Tuning a minibinder against a Bacteroidota N-acetyltransferase

The target is an N-acetyltransferase from Bacteroidota, or possibly one domain of it: MKLCMTNTVFTEVKHGSPLYDEVVALRDALLRKPLGMQFTPEQLAAEAAYFHFALLADGKPVACLMLVPHEEGQLQMKQVAVSAELQGSGLGARLTAAAEEWAKDNGYSYMFCHARDTAVPFYERQGYTIDKAPFTEVGIPHRYMYKQL

The starting design is a 93-residue minibinder: GEVVDPFRPAPPRRVRERIRRIEDPRVRRILEEYRPFTVQMRERNARGEVELLVRVFRLEKEGERYRREDRYEIRLRELPDGRIVLLSLEELR

Modelled complex:
């Protein structure tokens, strides 16, 4: 009964807050621990200037991402993670759509990502276009993908 | 000629025009005086209202990195007639 994800709330997450710690835990579980890694304190401190977001269900983060500003109104979407038990539920699409609207409302015109090969179909369904040659990052094949906002 | 943080573009005209309509004079002064800030706007509801969440912060350079210092969290409501009223102003720290 309490499985309806239509009640999610999109919110910016303050770096260094308790909610940020929960977001880091979600990112770690999905993105780093499977590789035998975790985010270091230096890596976490380095992202203090970036924009952090989550979808909250009953106050708990169930999806998250980070937007890194670049020159000329460009944003790089990074660290996209969706709670494992809720993958395939549309949360990733909701999160990215909300982040794109936020980006437009704040003057950004271009979104890109370094998509793992397994995530390329997800970004294609969200309107992203593959650009540039494939590359390897942290030992994993990636594609550069972008969207004009 | 625009300002300040080269990684933060100016908000679009529709957002800047909303800022000018904010009735509370302290909020207007904060948003005219302080940069950077971000805006999150919710969808217009059935009563024609839009809620806005504005976060005002400073970036301070520490060697090769920036430290973000959040200063205000401001909740506003745009009414159907276009007036923007203050719901809450929280000064952080």
């Amino acid at each position: 009964m309490k499985l309806c994800m239509t009640n999610t709330v999109f919110t910016e997450v303050k770096h260094g807050s308790p909610l940020y710690d929960e977001v880091v835990a979600l990112r770690d579980a999905l993105l780093r621990k499977p590789l035998g890694m975790q985010f270091t304190p230096e890596q976490l401190a380095a992202e203090a200037a970036y924009f952090h977001f989550a979808l909250l269900a009953d106050g708990k983060p169930v999806a998250c991402l980070m937007l890194v500003p670049h020159e000329e109104g460009q944003l790089q979407m990074k660290q996209v993670a969706v709670s494992a038990e809720l993958q395939g539920s549309g949360l990733g699409a909701r999160l990215t759509a909300a982040a794109e609207e936020w980006a437009k409302d704040n003057g950004y015109s271009y979104m890109f990502c370094h998509a793992r090969d397994t995530a390329v179909p997800f970004y294609e369904r969200q309107g992203y276009t593959i650009d540039k040659a494939p590359f390897t990052e942290v030992g994993i094949p990636h594609r550069y993908m972008y969207k004009q906002l | 000629g625009e300002v300040v943080d080269p990684f933060r573009p100016a908000p679009p005209r529709r957002v800047r025009e909303r800022i000018r309509r904010i009735e509370d004079p302290r909020v207007r002064r904060i948003l005219e005086e302080y940069r950077p800030f971000t805006v999150q706007m919710r969808e217009r509801n059935a009563r024609g209202e839009v809620e806005l969440l504005v976060r005002v912060f400073r970036l301070e350079k520490e060697g090769e990195r920036y430290r973000r210092e959040d200063r205000y969290e401001i909740r506003l409501r745009e009414l159907p007639d276009g007036r923007i009223v203050l719901l809450s102003l929280e000064e952080l720290r």

The site spans several parts of the target. One strand contributes V9 through E12, with K14 just beyond it. A46, A48 and A49 offer small nonpolar side chains, and F51 and W102 offer aromatic ones. Two more stretches, P69 to G73 and K104 to Y108, mix acidic side chains with accessible backbone. The binder meets this surface with its first two helices, the loop between them and three strands.

All structures and outcomes here come from computation, and none has been measured in the lab. Each mutant is built on the best design so far, called the template, and compared with it. Mutations are always in the binder.

We begin with V39->T, in the binder's first strand, where the valine has a backbone hydrogen bond with the target's N106. The mutant ranks far lower than the template, and its position on the target becomes uncertain. Threonine has nearly the shape of valine but swaps a methyl for a hydroxyl, which suggests that this position needs a nonpolar side chain, perhaps to keep the strand seated.

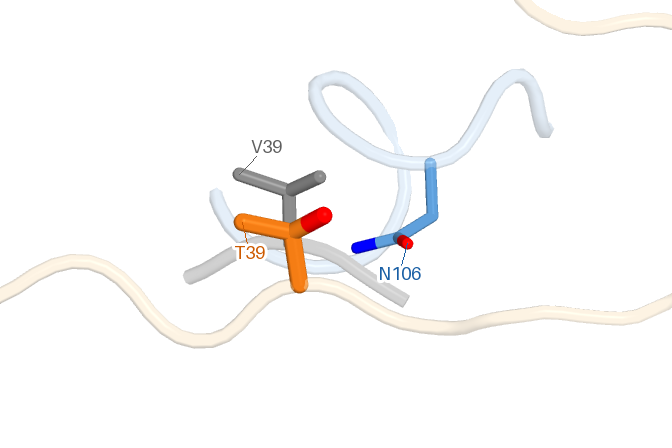
V39->T beside the target's N106, with the old side chain in gray, the new one in orange and target residues in blue. Throughout, dashed lines are the polar contacts of just the one model drawn; the text counts only contacts that most of the models share.

R8->F changes a loop arginine that only grazes the target's Y108. This mutant outperforms the starting design in silico and becomes the template. The phenylalanine rests against the target's F51 and P69, and the binder's P6 gains a backbone-to-backbone hydrogen bond with target E72, although binder L59 loses touch with target A49. The likely benefit is that a ring covering nonpolar surface replaces a flexible, charged side chain that was doing little.

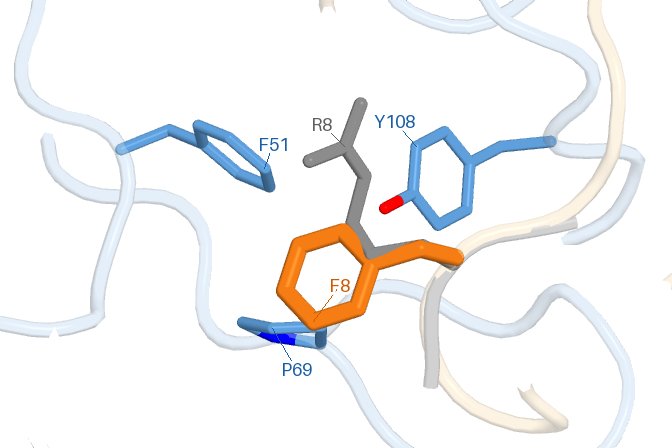
R8->F with the target's F51, P69 and Y108.

The next mutant pairs A10->L, in the same loop, with Y66->W, in the third strand. Both old residues sit at the fringe, the alanine brushing the target's N106 and G107 and the tyrosine brushing its A49. The pair underperforms by a wide margin, and no reliable binding arrangement emerges. Added bulk may be the trouble, but the two mutations cannot be judged separately.

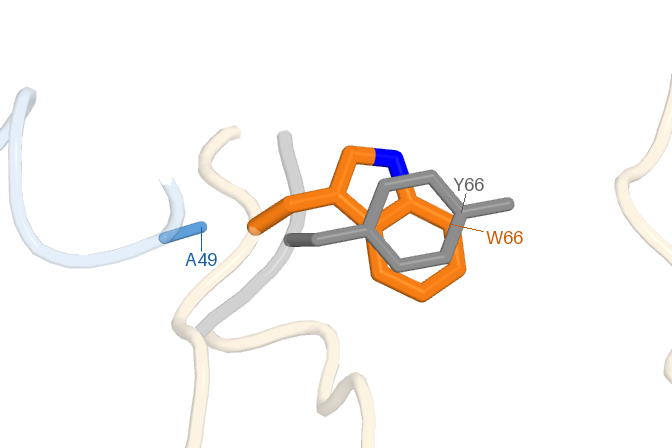
Y66->W near the target's A49, with the mutant laid onto the template's pose.

R42->L replaces a loop arginine that makes glancing contact with the target's V9. The ranking stays about the same, so the template is kept. The leucine finds no consistent partner on the target, and the position seems to contribute little with either side chain.

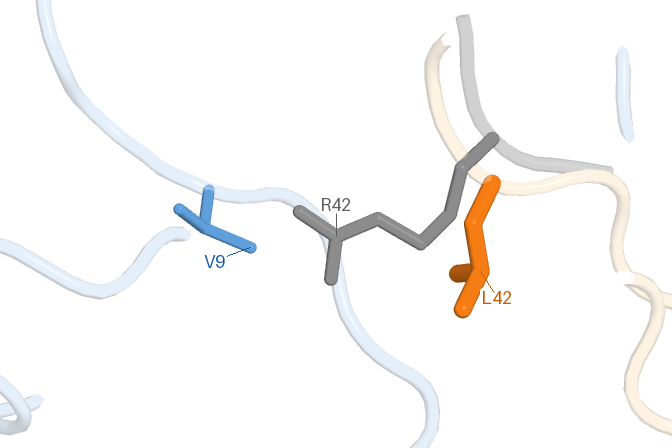
R42->L near the target's V9.

A10->V returns to the alanine that skims the target's N106 and G107. This mutant runs roughly level with the template and is not carried forward. Valine makes the same faint contacts as alanine. A little extra bulk is evidently tolerated here, though that does not tell us whether leucine alone would be.

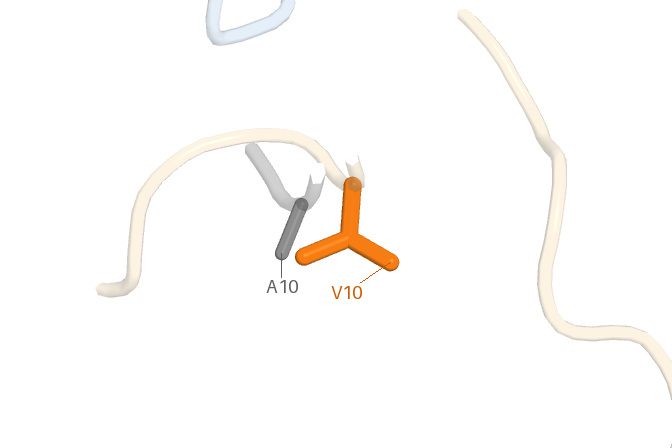
A10->V, with no target residue close enough to be drawn.

R55->D reverses the charge of a second-strand arginine that forms a salt bridge with the target's E12. The mutant ranks about even with the template, and the arginine stays. The aspartate sits near the like charge of E12 but also pairs with the target's K14. With both charges on offer in this patch, one salt bridge probably stands in for the other.

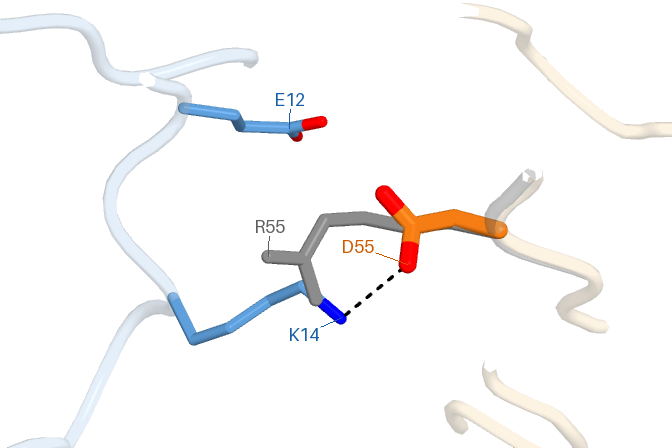
R55->D with the target's E12 and K14.

P6->Q and V39->I arrive together. The proline, in the first helix, shares a backbone hydrogen bond with the target's E72, and the valine has its own with the target's N106. The double mutant ranks higher and becomes the template. Both bonds persist, while binder R68 loses a contact with target A49, so the contacts do not explain the gain. Isoleucine is branched and nonpolar, which fits the reading of the threonine mutant, but either mutation could be responsible.

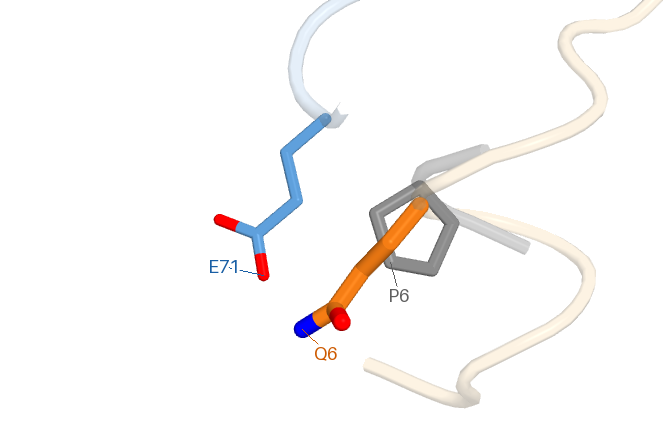
P6->Q beside the target's E71.

Next, F7->N is combined with R68->A. The phenylalanine, in the first helix, lies across the target's P69, H70 and E71 and has a backbone hydrogen bond with its Y108. The arginine, in the third strand, forms a salt bridge with target E12. In silico the mutant falls far below the template and cannot be placed with confidence. Losing the ring's broad contact is a plausible cause, though the salt bridge disappears at the same time.

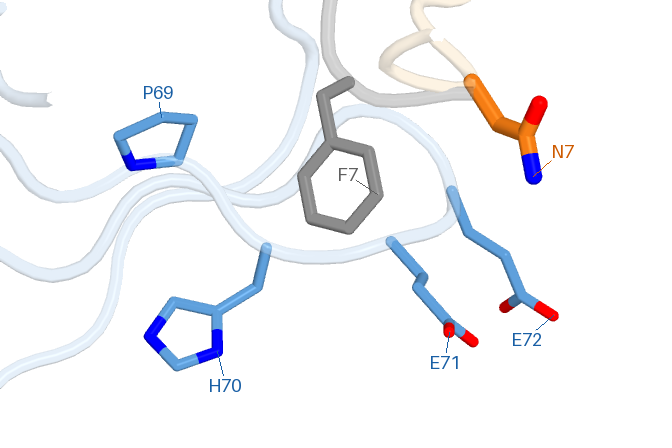
F7->N with the target's P69, H70, E71 and E72.

R68->Q alters that arginine alone, putting a neutral amide in place of the charge that pairs with the target's E12. It outperforms the template by a large margin and takes its place. The glutamine makes a backbone-to-backbone hydrogen bond with target A48, bonds to the backbone of target A49, and nestles against both A49 and F51. Next door, binder R67 now leans on target A48, while binder Q40 loses contact with target W102. The third strand seems to gain a close fit in exchange for a dispensable salt bridge, since binder R55 already pairs with E12.

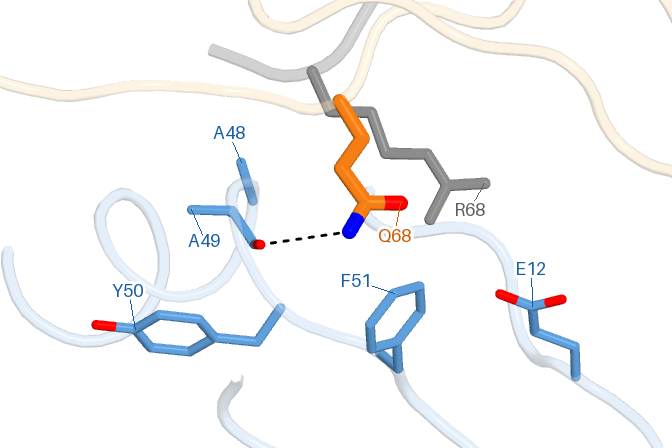
R68->Q with the target's E12, A48, A49, Y50 and F51.

R67->Y puts an aromatic ring in place of the arginine now resting on the target's A48. The mutant ranks far lower. The binder shifts, and the tyrosine lands against target G16. The binder's loop picks up new contacts, but its Q6 loses the bond to target E72 and its F7 leaves target P69 and H70. The new contacts apparently do not make up for dislodging the first helix.

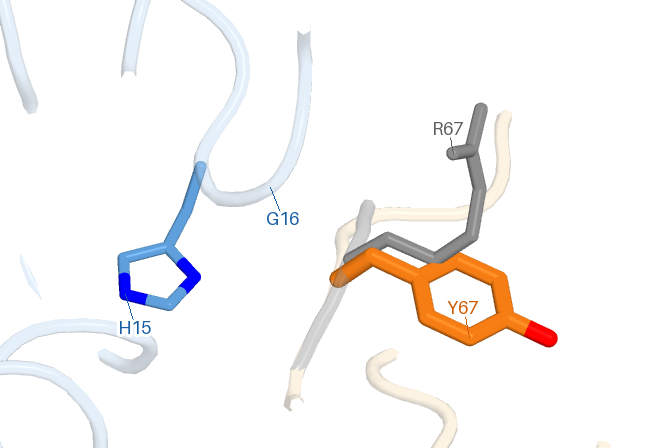
R67->Y with the target's H15 and G16, the old binder laid onto the new pose.

Another pair is P9->F and M41->N. The loop proline sits against the target's G107 and Y108, and the first-strand methionine against its D105. This mutant underperforms heavily, with no dependable placement on the target. Replacing proline may loosen or crowd the loop, and asparagine may be too short and polar to substitute for methionine, but the effects cannot be separated.

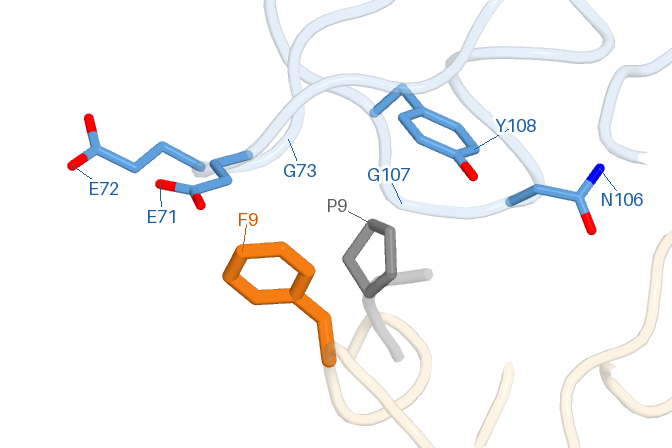
P9->F with the target's E71 to G73 and N106 to Y108, the mutant laid onto the template's pose.

R14->S comes with T38->I. The arginine, in the second helix, forms a salt bridge with the target's D105, and the threonine, in the first strand, is tucked among the target's F51, W102 and N106. Together the mutations rank far below the template, and the modelled complex is unreliable. Serine cannot keep the salt bridge, and isoleucine may be too large for the threonine's niche. Either could account for the drop.

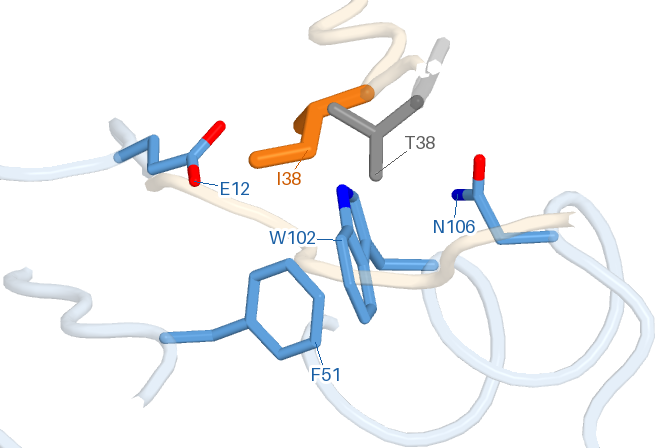
T38->I with the target's E12, F51, W102 and N106, the mutant laid onto the template's pose.

Q40->S and M41->Y change neighbors in the first strand. The glutamine hydrogen-bonds to the backbone of the target's F10, and the methionine touches its D105. The result is a much lower ranking. Serine bonds to target E12 instead, while tyrosine stays against D105. The shorter serine may be unable to reach the target's backbone, or the ring may fit poorly.

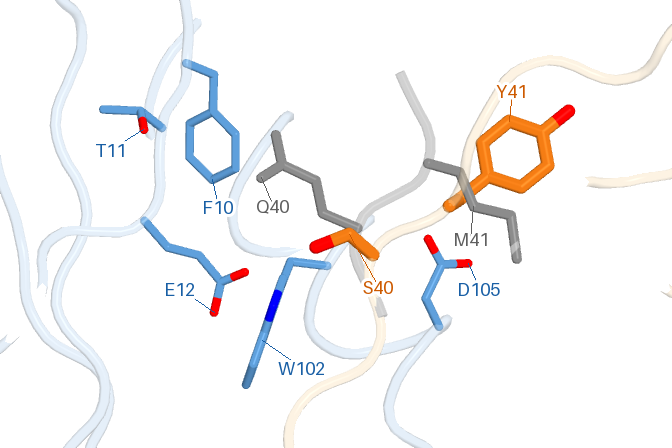
Q40->S and M41->Y with the target's F10, T11, E12, W102 and D105.

M41->Y is then made by itself, again replacing the methionine beside the target's D105. It too greatly underperforms the template. The tyrosine still meets D105, but the binder moves: its F7 and F8 pick up target A49, its F7 lets go of target P69 and H70, and its Q6 loses the bond to target E72. Tyrosine alone is thus enough for a large drop, perhaps because a rigid ring cannot adapt as methionine does. Whether Q40->S has a cost of its own remains open.

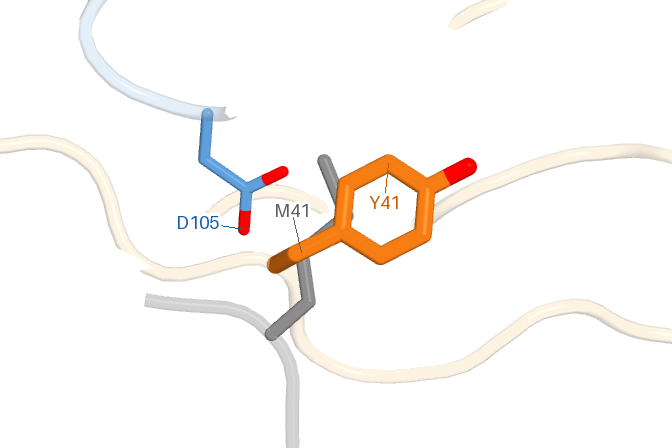
M41->Y beside the target's D105.

Q68->M replaces the glutamine that bonds to the backbone of the target's A48 and A49 and lies against its F51. The mutant ranks far lower, and where it would sit is unclear. Methionine is similar in length but has no amide, which points to glutamine's side-chain hydrogen bonding as an important part of the fit.

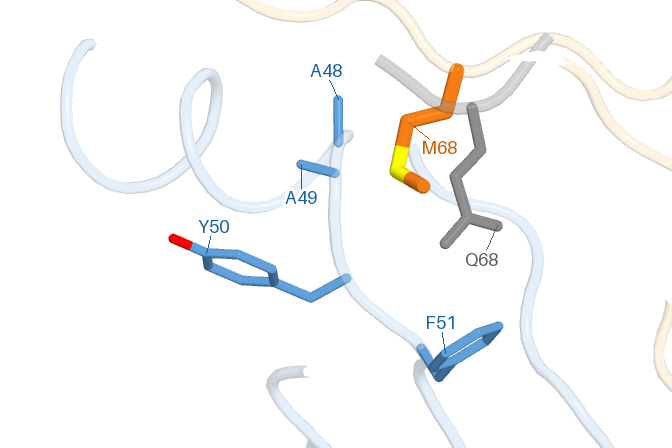
Q68->M with the target's A48 to F51, the mutant laid onto the template's pose.

R67->F and Q68->V change the arginine touching the target's A48 and the glutamine engaging its A48, A49 and F51. This combination underperforms severely in silico and yields no trustworthy arrangement. Neither mutation is isolated, but the result echoes the single mutants that put a ring at 67 or removed the amide at 68.

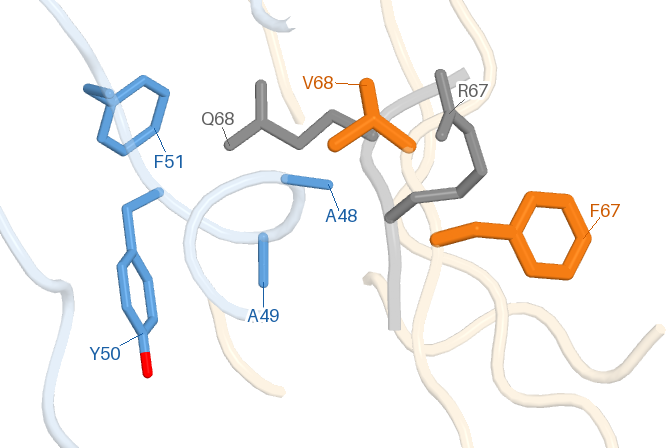
Q68->V and R67->F with the target's A48 to F51, the mutant laid onto the template's pose.

The best design overall carries P6->Q, R8->F, V39->I and R68->Q. It ranks far higher than the start, and its interface is predicted with confidence.

Its sequence is: GEVVDQFFPAPPRRVRERIRRIEDPRVRRILEEYRPFTIQMRERNARGEVELLVRVFRLEKEGERYRQEDRYEIRLRELPDGRIVLLSLEELR

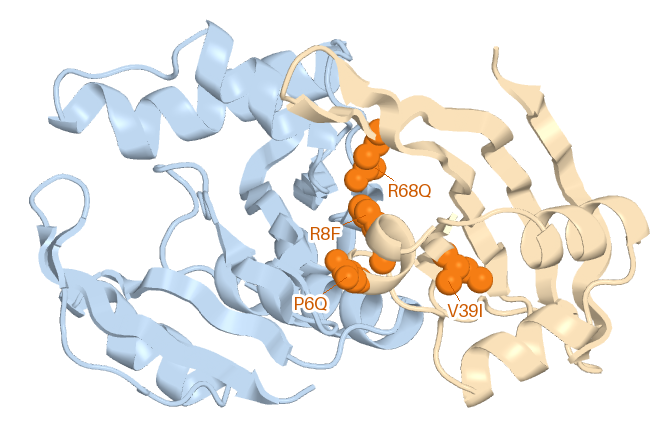
The whole final complex, with the target in pale blue, the binder in pale orange and the side chains that differ from the start as orange spheres.

Against this target, the predictions most clearly favor phenylalanine at binder position 8, covering the target's F51 and P69, and glutamine at 68, bonding to the backbone at the target's A48 and A49. They also favor a branched, nonpolar residue at 39, though isoleucine there shares its credit with glutamine at 6.

The favored interface keeps the binder's F7 across target P69 to E71, its compact P9 against target G107 and Y108, and its small T38 among target F51, W102 and N106. The binder's Q40 reaches the backbone of target F10, while its positive R14 and flexible M41 meet target D105. Apart from M41, these residues change only in double mutants, so their individual importance is less certain.

The changes to avoid are threonine at 39, tyrosine at 41 or 67, and methionine at 68. Positions 10, 42 and 55 tolerate the single mutations tried without benefiting from them. Extra nonpolar bulk is therefore no general route to better predicted binding: the models favor a ring where the target offers nonpolar surface, and a hydrogen-bonding side chain where it offers backbone.